Interviewer: The target is a DUF2004 domain-containing protein from Clostridium.

Target sequence: MNKQYIVNFLSKNDLSDIAEIQYKKGTIALKFKYYYDDAEIEAAKTYADDEGNFKEEKDDWYEEFFLPYLSDISADNVEDIMEECAEKMEIEYEFIGCDISEDAYEFNEFAVVFYGKESDIDTDDILLELDF

Starting binder: HELTPEEKEEDRETKARRLKRVKGKGEELVEEVEELIEEFEEAIEEFIEAVESGSKEEIKKALKKVLRRGHDVFEAAKYGLIGLILQAEKELRN

All structures and binding effects here are computed predictions, not measurements.

How does the binder fare with R to H at position 21 and Y to L at position 79?

Designer: It ranks worse than the start. Neither design has a reliable placement on the target, so contacts cannot say why.

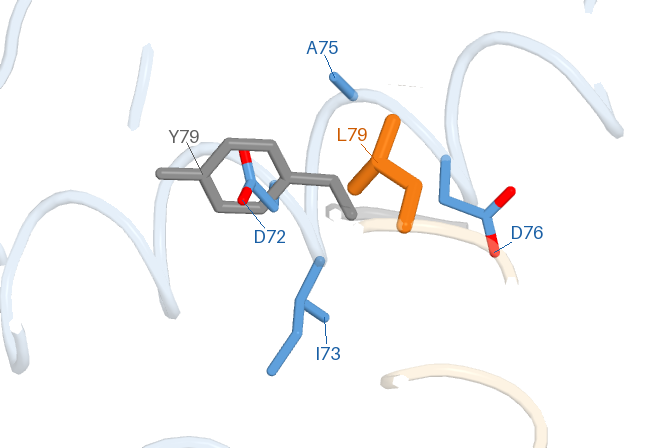
Y to L at position 79 near target D72 and D76, old binder overlaid on the new pose (old side chain gray, new orange, target blue). Throughout, dashed lines are the polar contacts of just the one model drawn; the text counts only contacts that most of the models share.

Interviewer: What about R to S at position 21 with E to P at position 75?

Designer: This candidate also ranks worse, with no dependable pose. Proline may disrupt the binder's second helix, but its effect isn't isolated.

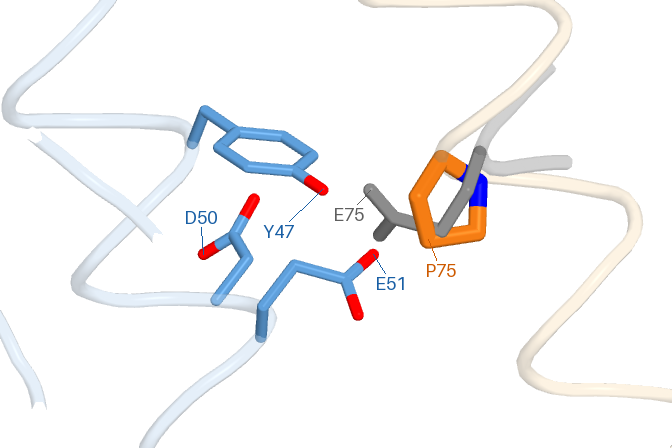
E to P at position 75, with target Y47, D50 and E51.

Interviewer: And R to K at position 17 with K to R at position 78?

Designer: The ranking hardly moves, and the start remains the running best. Salt bridges do appear, from binder K17 to target E87 and binder R78 to target D50, but bring no clear advantage.

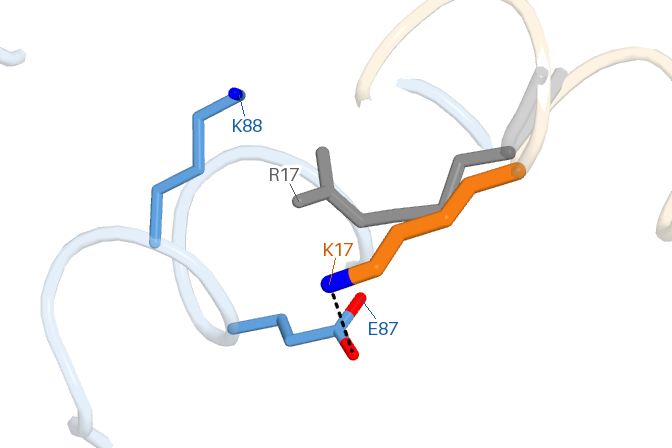
R to K at position 17, with target E87 and K88.

Interviewer: E to Y at position 75, plus K to H at position 90?

Designer: That ranks worse. Both sit in the second helix, but without a credible pose their partners are unknown.

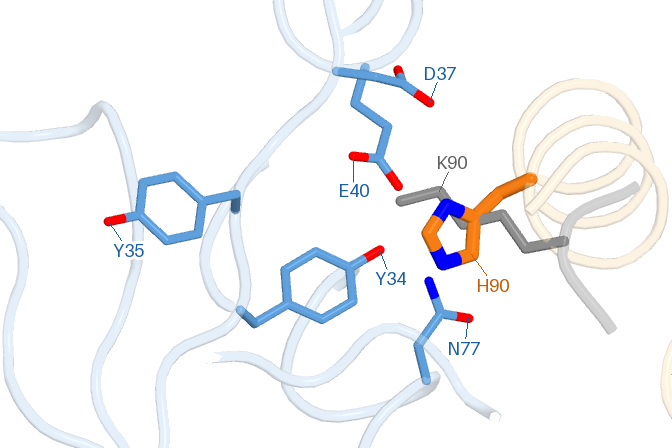
K to H at position 90, with target Y34, D37 and E40.

Interviewer: E to R at position 75, with Y to S at position 79?

Designer: It ranks worse than the start. The second helix has one charge reversed and loses an aromatic ring, while its placement stays uncertain.

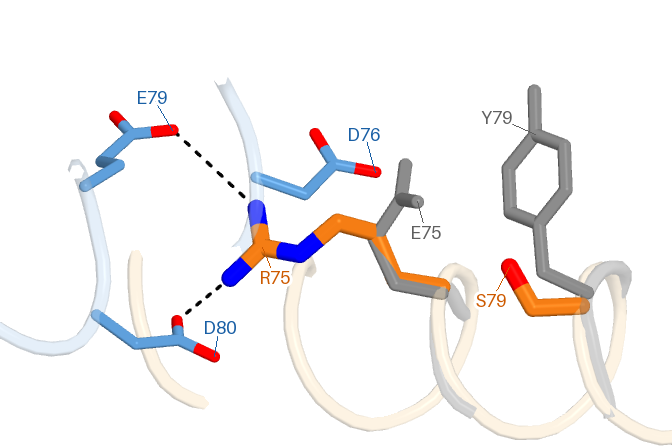
E to R at position 75 and Y to S at position 79, overlaid near target D76, E79 and D80.

Interviewer: How about I to Y at position 82 and L to F at position 86?

Designer: With these bulkier side chains the candidate ranks worse. No trustworthy contacts explain it.

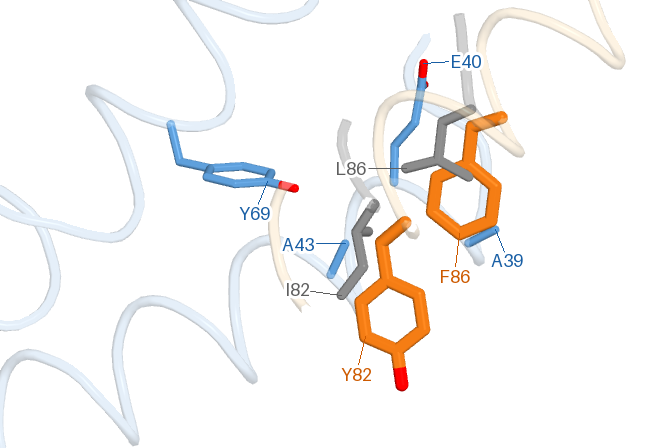
I to Y at position 82 and L to F at position 86, with target A39, A43 and Y69.

Interviewer: I to S at position 82, with N to E at position 94?

Designer: Again it ranks worse. A helical position turns polar and the terminal loop gains an acid, but the pose remains unresolved.

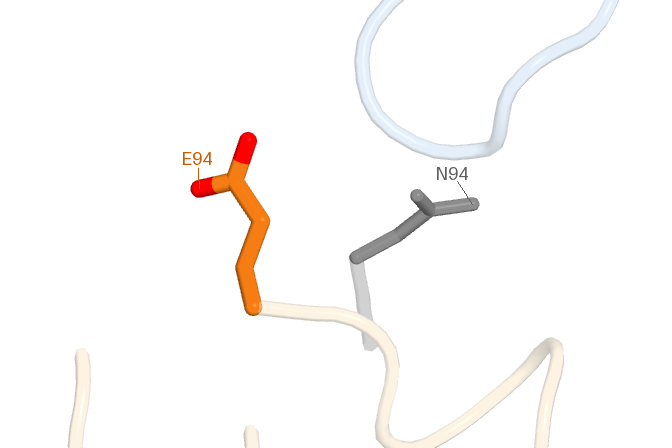
N to E at position 94, overlaid, with no target residue close enough to draw.

Interviewer: What about R to Y at both positions 17 and 18?

Designer: The pair ranks worse, still without a reliable pose. Losing two positive charges from the first helix may suit this acidic target poorly.

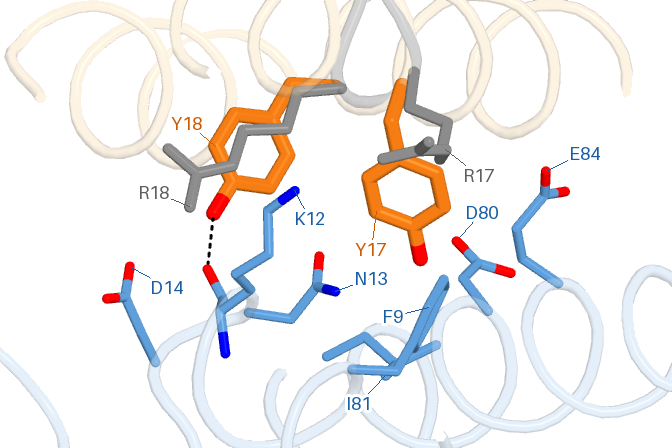
R to Y at positions 17 and 18, overlaid near target N13, D80 and E84.

Interviewer: And K to R at position 90 with E to I at position 91?

Designer: The modelled interface improves greatly, making this the running best. The binder now has a defined pose. Its R90 forms salt bridges with target D14, D37 and E40, rests against Y34, and hydrogen-bonds to Y34 and the Y35 backbone. Binder I91 only grazes target D80.

Arginine's broad charged group can engage more partners than lysine's, and removing glutamate may relieve repulsion from target D80. Either substitution could drive the gain.

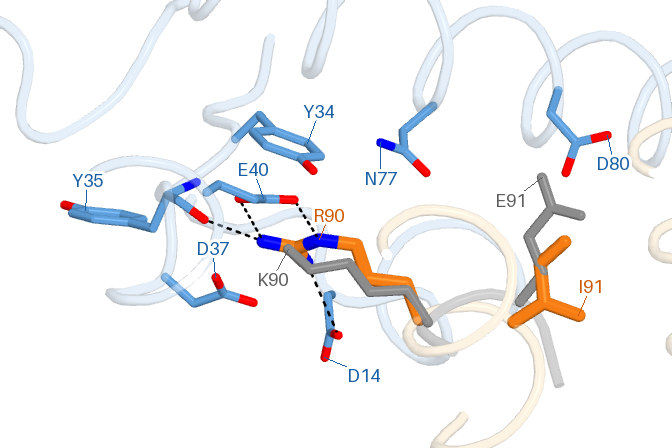
K to R at position 90 and E to I at position 91, with target D14, Y34, D37, E40 and D80.

Interviewer: From there, R to Y at position 18 and R to N at position 90?

Designer: The candidate ranks far worse and loses its defined pose. Binder R18 had bridged to target D80 and hydrogen-bonded to N13, while R90 held the acidic cluster. Neutral replacements presumably cannot sustain those attachments.

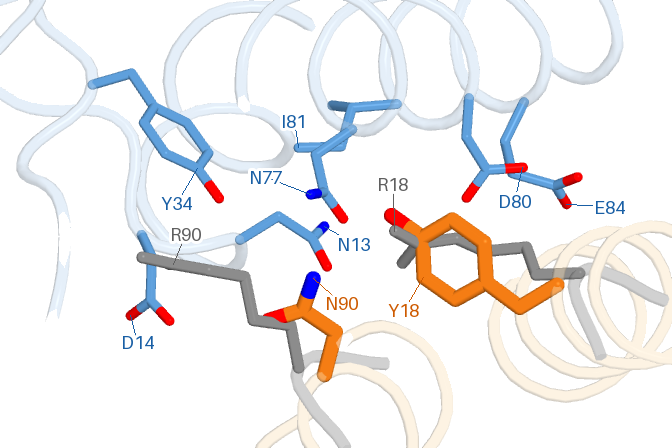
R to Y at position 18 and R to N at position 90, overlaid on the earlier pose near target D14, Y34 and D80.

Interviewer: K to L at position 25, with R to A at position 68?

Designer: The modelled interface deteriorates sharply. Position 25 loses its faint touch on target D76, and A68 only brushes target F54, where arginine packed. Binder R18 switches its bridge from target D80 to E84, and binder R21 loses its bridge to E84. Reduced positive charge may contribute.

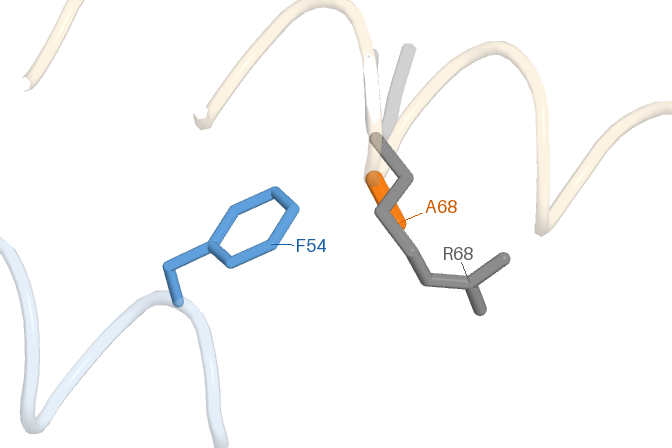
R to A at position 68, with target F54.

Interviewer: R to A at position 18, and L to F at position 86?

Designer: It ranks far worse, with no reliable placement. Alanine cannot reproduce R18's bridge to target D80, and phenylalanine may crowd target A39 and E40, where leucine fitted.

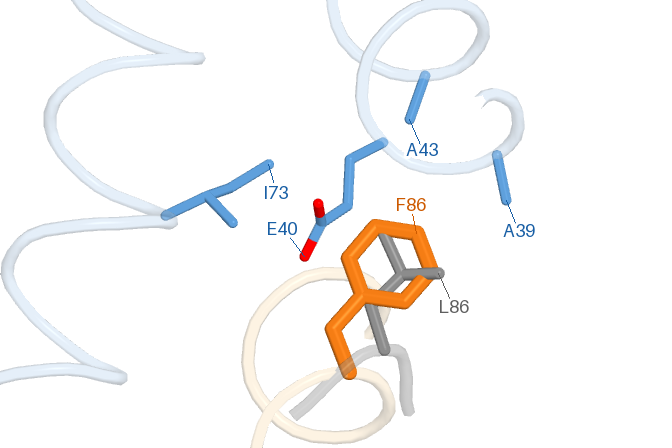
L to F at position 86, with target A39, E40 and A43.

Interviewer: What of R to T at position 17 with L to I at position 86?

Designer: That ranks worse. Binder I86 keeps leucine's packing partners, but T17 touches target E84 without arginine's salt bridge. Bridges to target D80 and K88 also disappear, suggesting a cost in charge pairing.

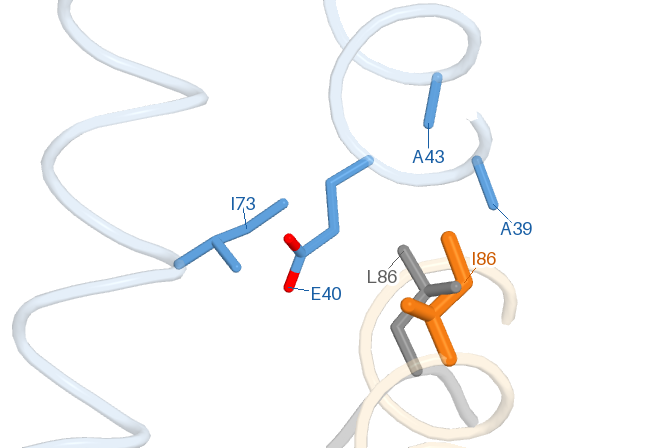
L to I at position 86, with target A39, E40 and A43.

Interviewer: K to R at position 25, plus L to N at position 86?

Designer: The ranking is essentially unchanged, so neither carries forward. Binder R25 turns a faint touch on target D76 into a salt bridge, while N86 loses close packing against target A39 and E40. The effects may cancel.

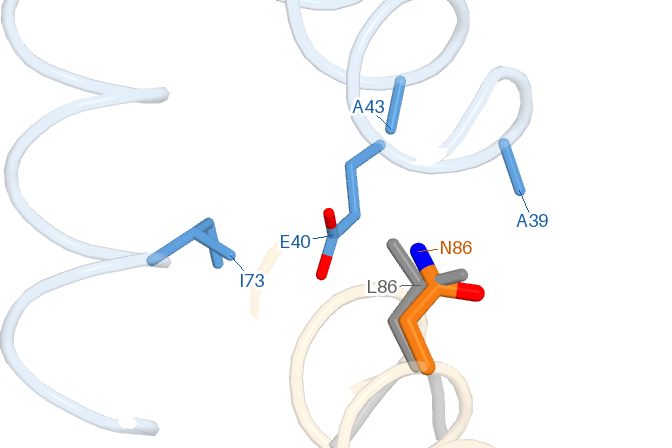
L to N at position 86, with target A39, E40 and A43.

Interviewer: H to K at position 71, with I to Y at position 82?

Designer: The modelled interface deteriorates. Binder H71 had hydrogen-bonded to target E51 and leaned on F54, whereas lysine sits near the like-charged target K55. That may outweigh binder Y82's closer packing against target A43.

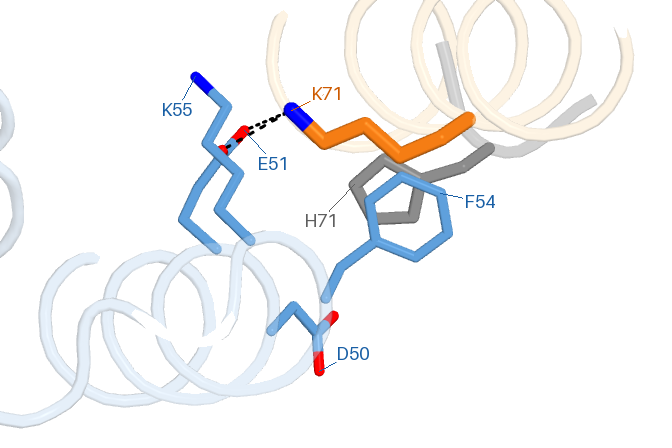
H to K at position 71, with target E51, F54 and K55.

Interviewer: And G to E at position 24 with I to L at position 82?

Designer: It ranks about level, and the running best stands. Position 24 makes no lasting contact either way. Binder L82 sits closer against target A43, while contacts from the first helix are both gained and lost.

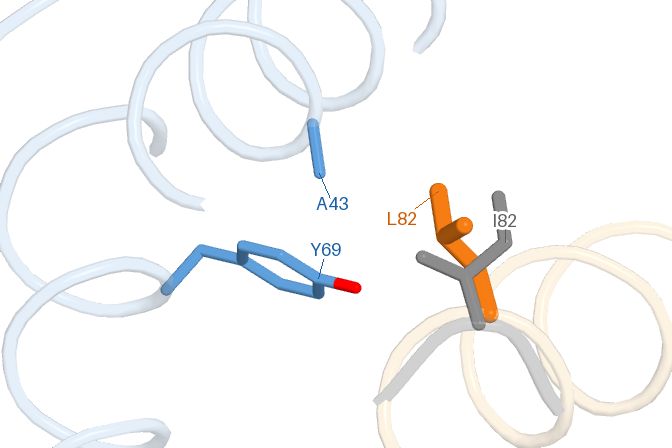
I to L at position 82, with target A43 and Y69.

Interviewer: E to D at position 10, with E to I at position 75?

Designer: This ranks far better and becomes the running best. Binder D10 preserves the salt bridge to target K88. Binder I75 still lies against target Y47 and E51, but no longer puts negative charge beside D50 and E51. Relieved repulsion is the likely reason, though neither substitution is isolated. Binder R17 also gains a bridge to target E87.

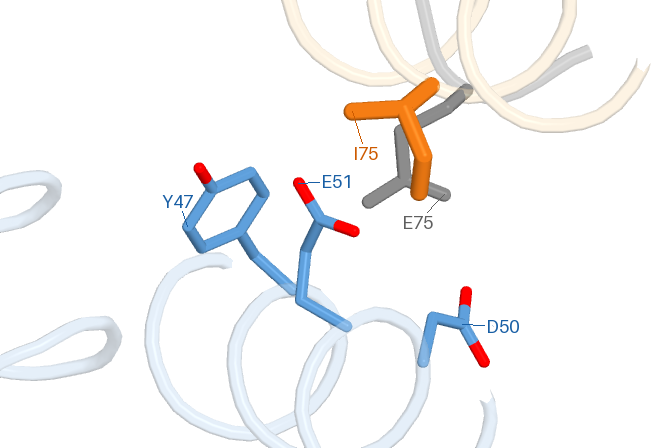
E to I at position 75, with target Y47, D50 and E51.

Interviewer: How about L to F at position 67 and I to R at position 91?

Designer: The candidate ranks worse. Position 67 still only skims target F54. Binder R91 gains bridges to target D80 and E84, but binder T14 loses its packing against target E84 and K88. The new arginine may unsettle the first helix, though the contacts don't clearly explain the drop.

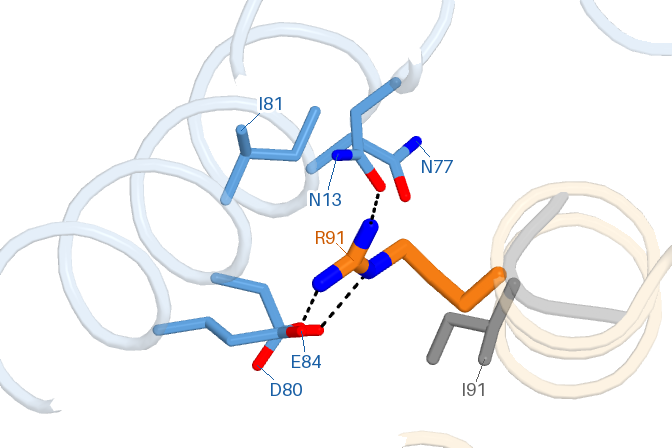
I to R at position 91, with target N13, D80 and E84.

Interviewer: R to K at position 18, with R to L at position 90?

Designer: The modelled interface deteriorates badly. Binder L90 merely brushes target Y34 and N77, losing arginine's whole polar network. Binder K18 keeps the hydrogen bond to target N13 but bridges to E84 instead of D80. The loss at position 90 looks larger, although both may contribute.

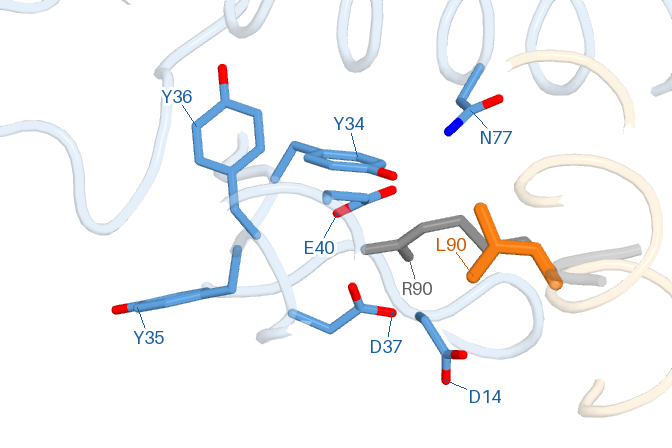
R to L at position 90, with target D14, Y34, D37 and E40.

Interviewer: Which candidate ranks best overall?

Designer: The one combining E to D at position 10, E to I at position 75, K to R at position 90 and E to I at position 91. It ranks far better than the start, with a confidently predicted interface.

Its sequence: HELTPEEKEDDRETKARRLKRVKGKGEELVEEVEELIEEFEEAIEEFIEAVESGSKEEIKKALKKVLRRGHDVFIAAKYGLIGLILQAERILRN

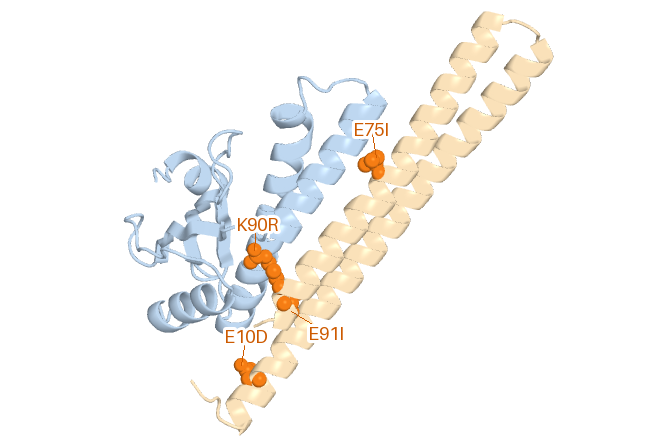
The final complex, target pale blue and binder pale orange, with side chains that differ from the start as orange spheres.

Interviewer: What does this target want from a binder?

Designer: The predictions favor well-placed positive charge. Binder R90 engages target D14, D37 and E40, supported by binder R93. On the first helix, R17, R18 and R21 cover target D80, E84 and E87, while binder D10 and D11 pair with target K88 and K12.

They also favor uncharged packing along the second helix: H71 against target F54, I75 and Y79 against target Y47, and L86 against target A39 and E40.

The rankings, all from paired substitutions, argue against replacing binder R18 or R90, putting acids at positions 75 and 91, or placing a bulky ring at 86. Extra salt bridges alone are no guarantee, as the candidate with arginine at 91 shows.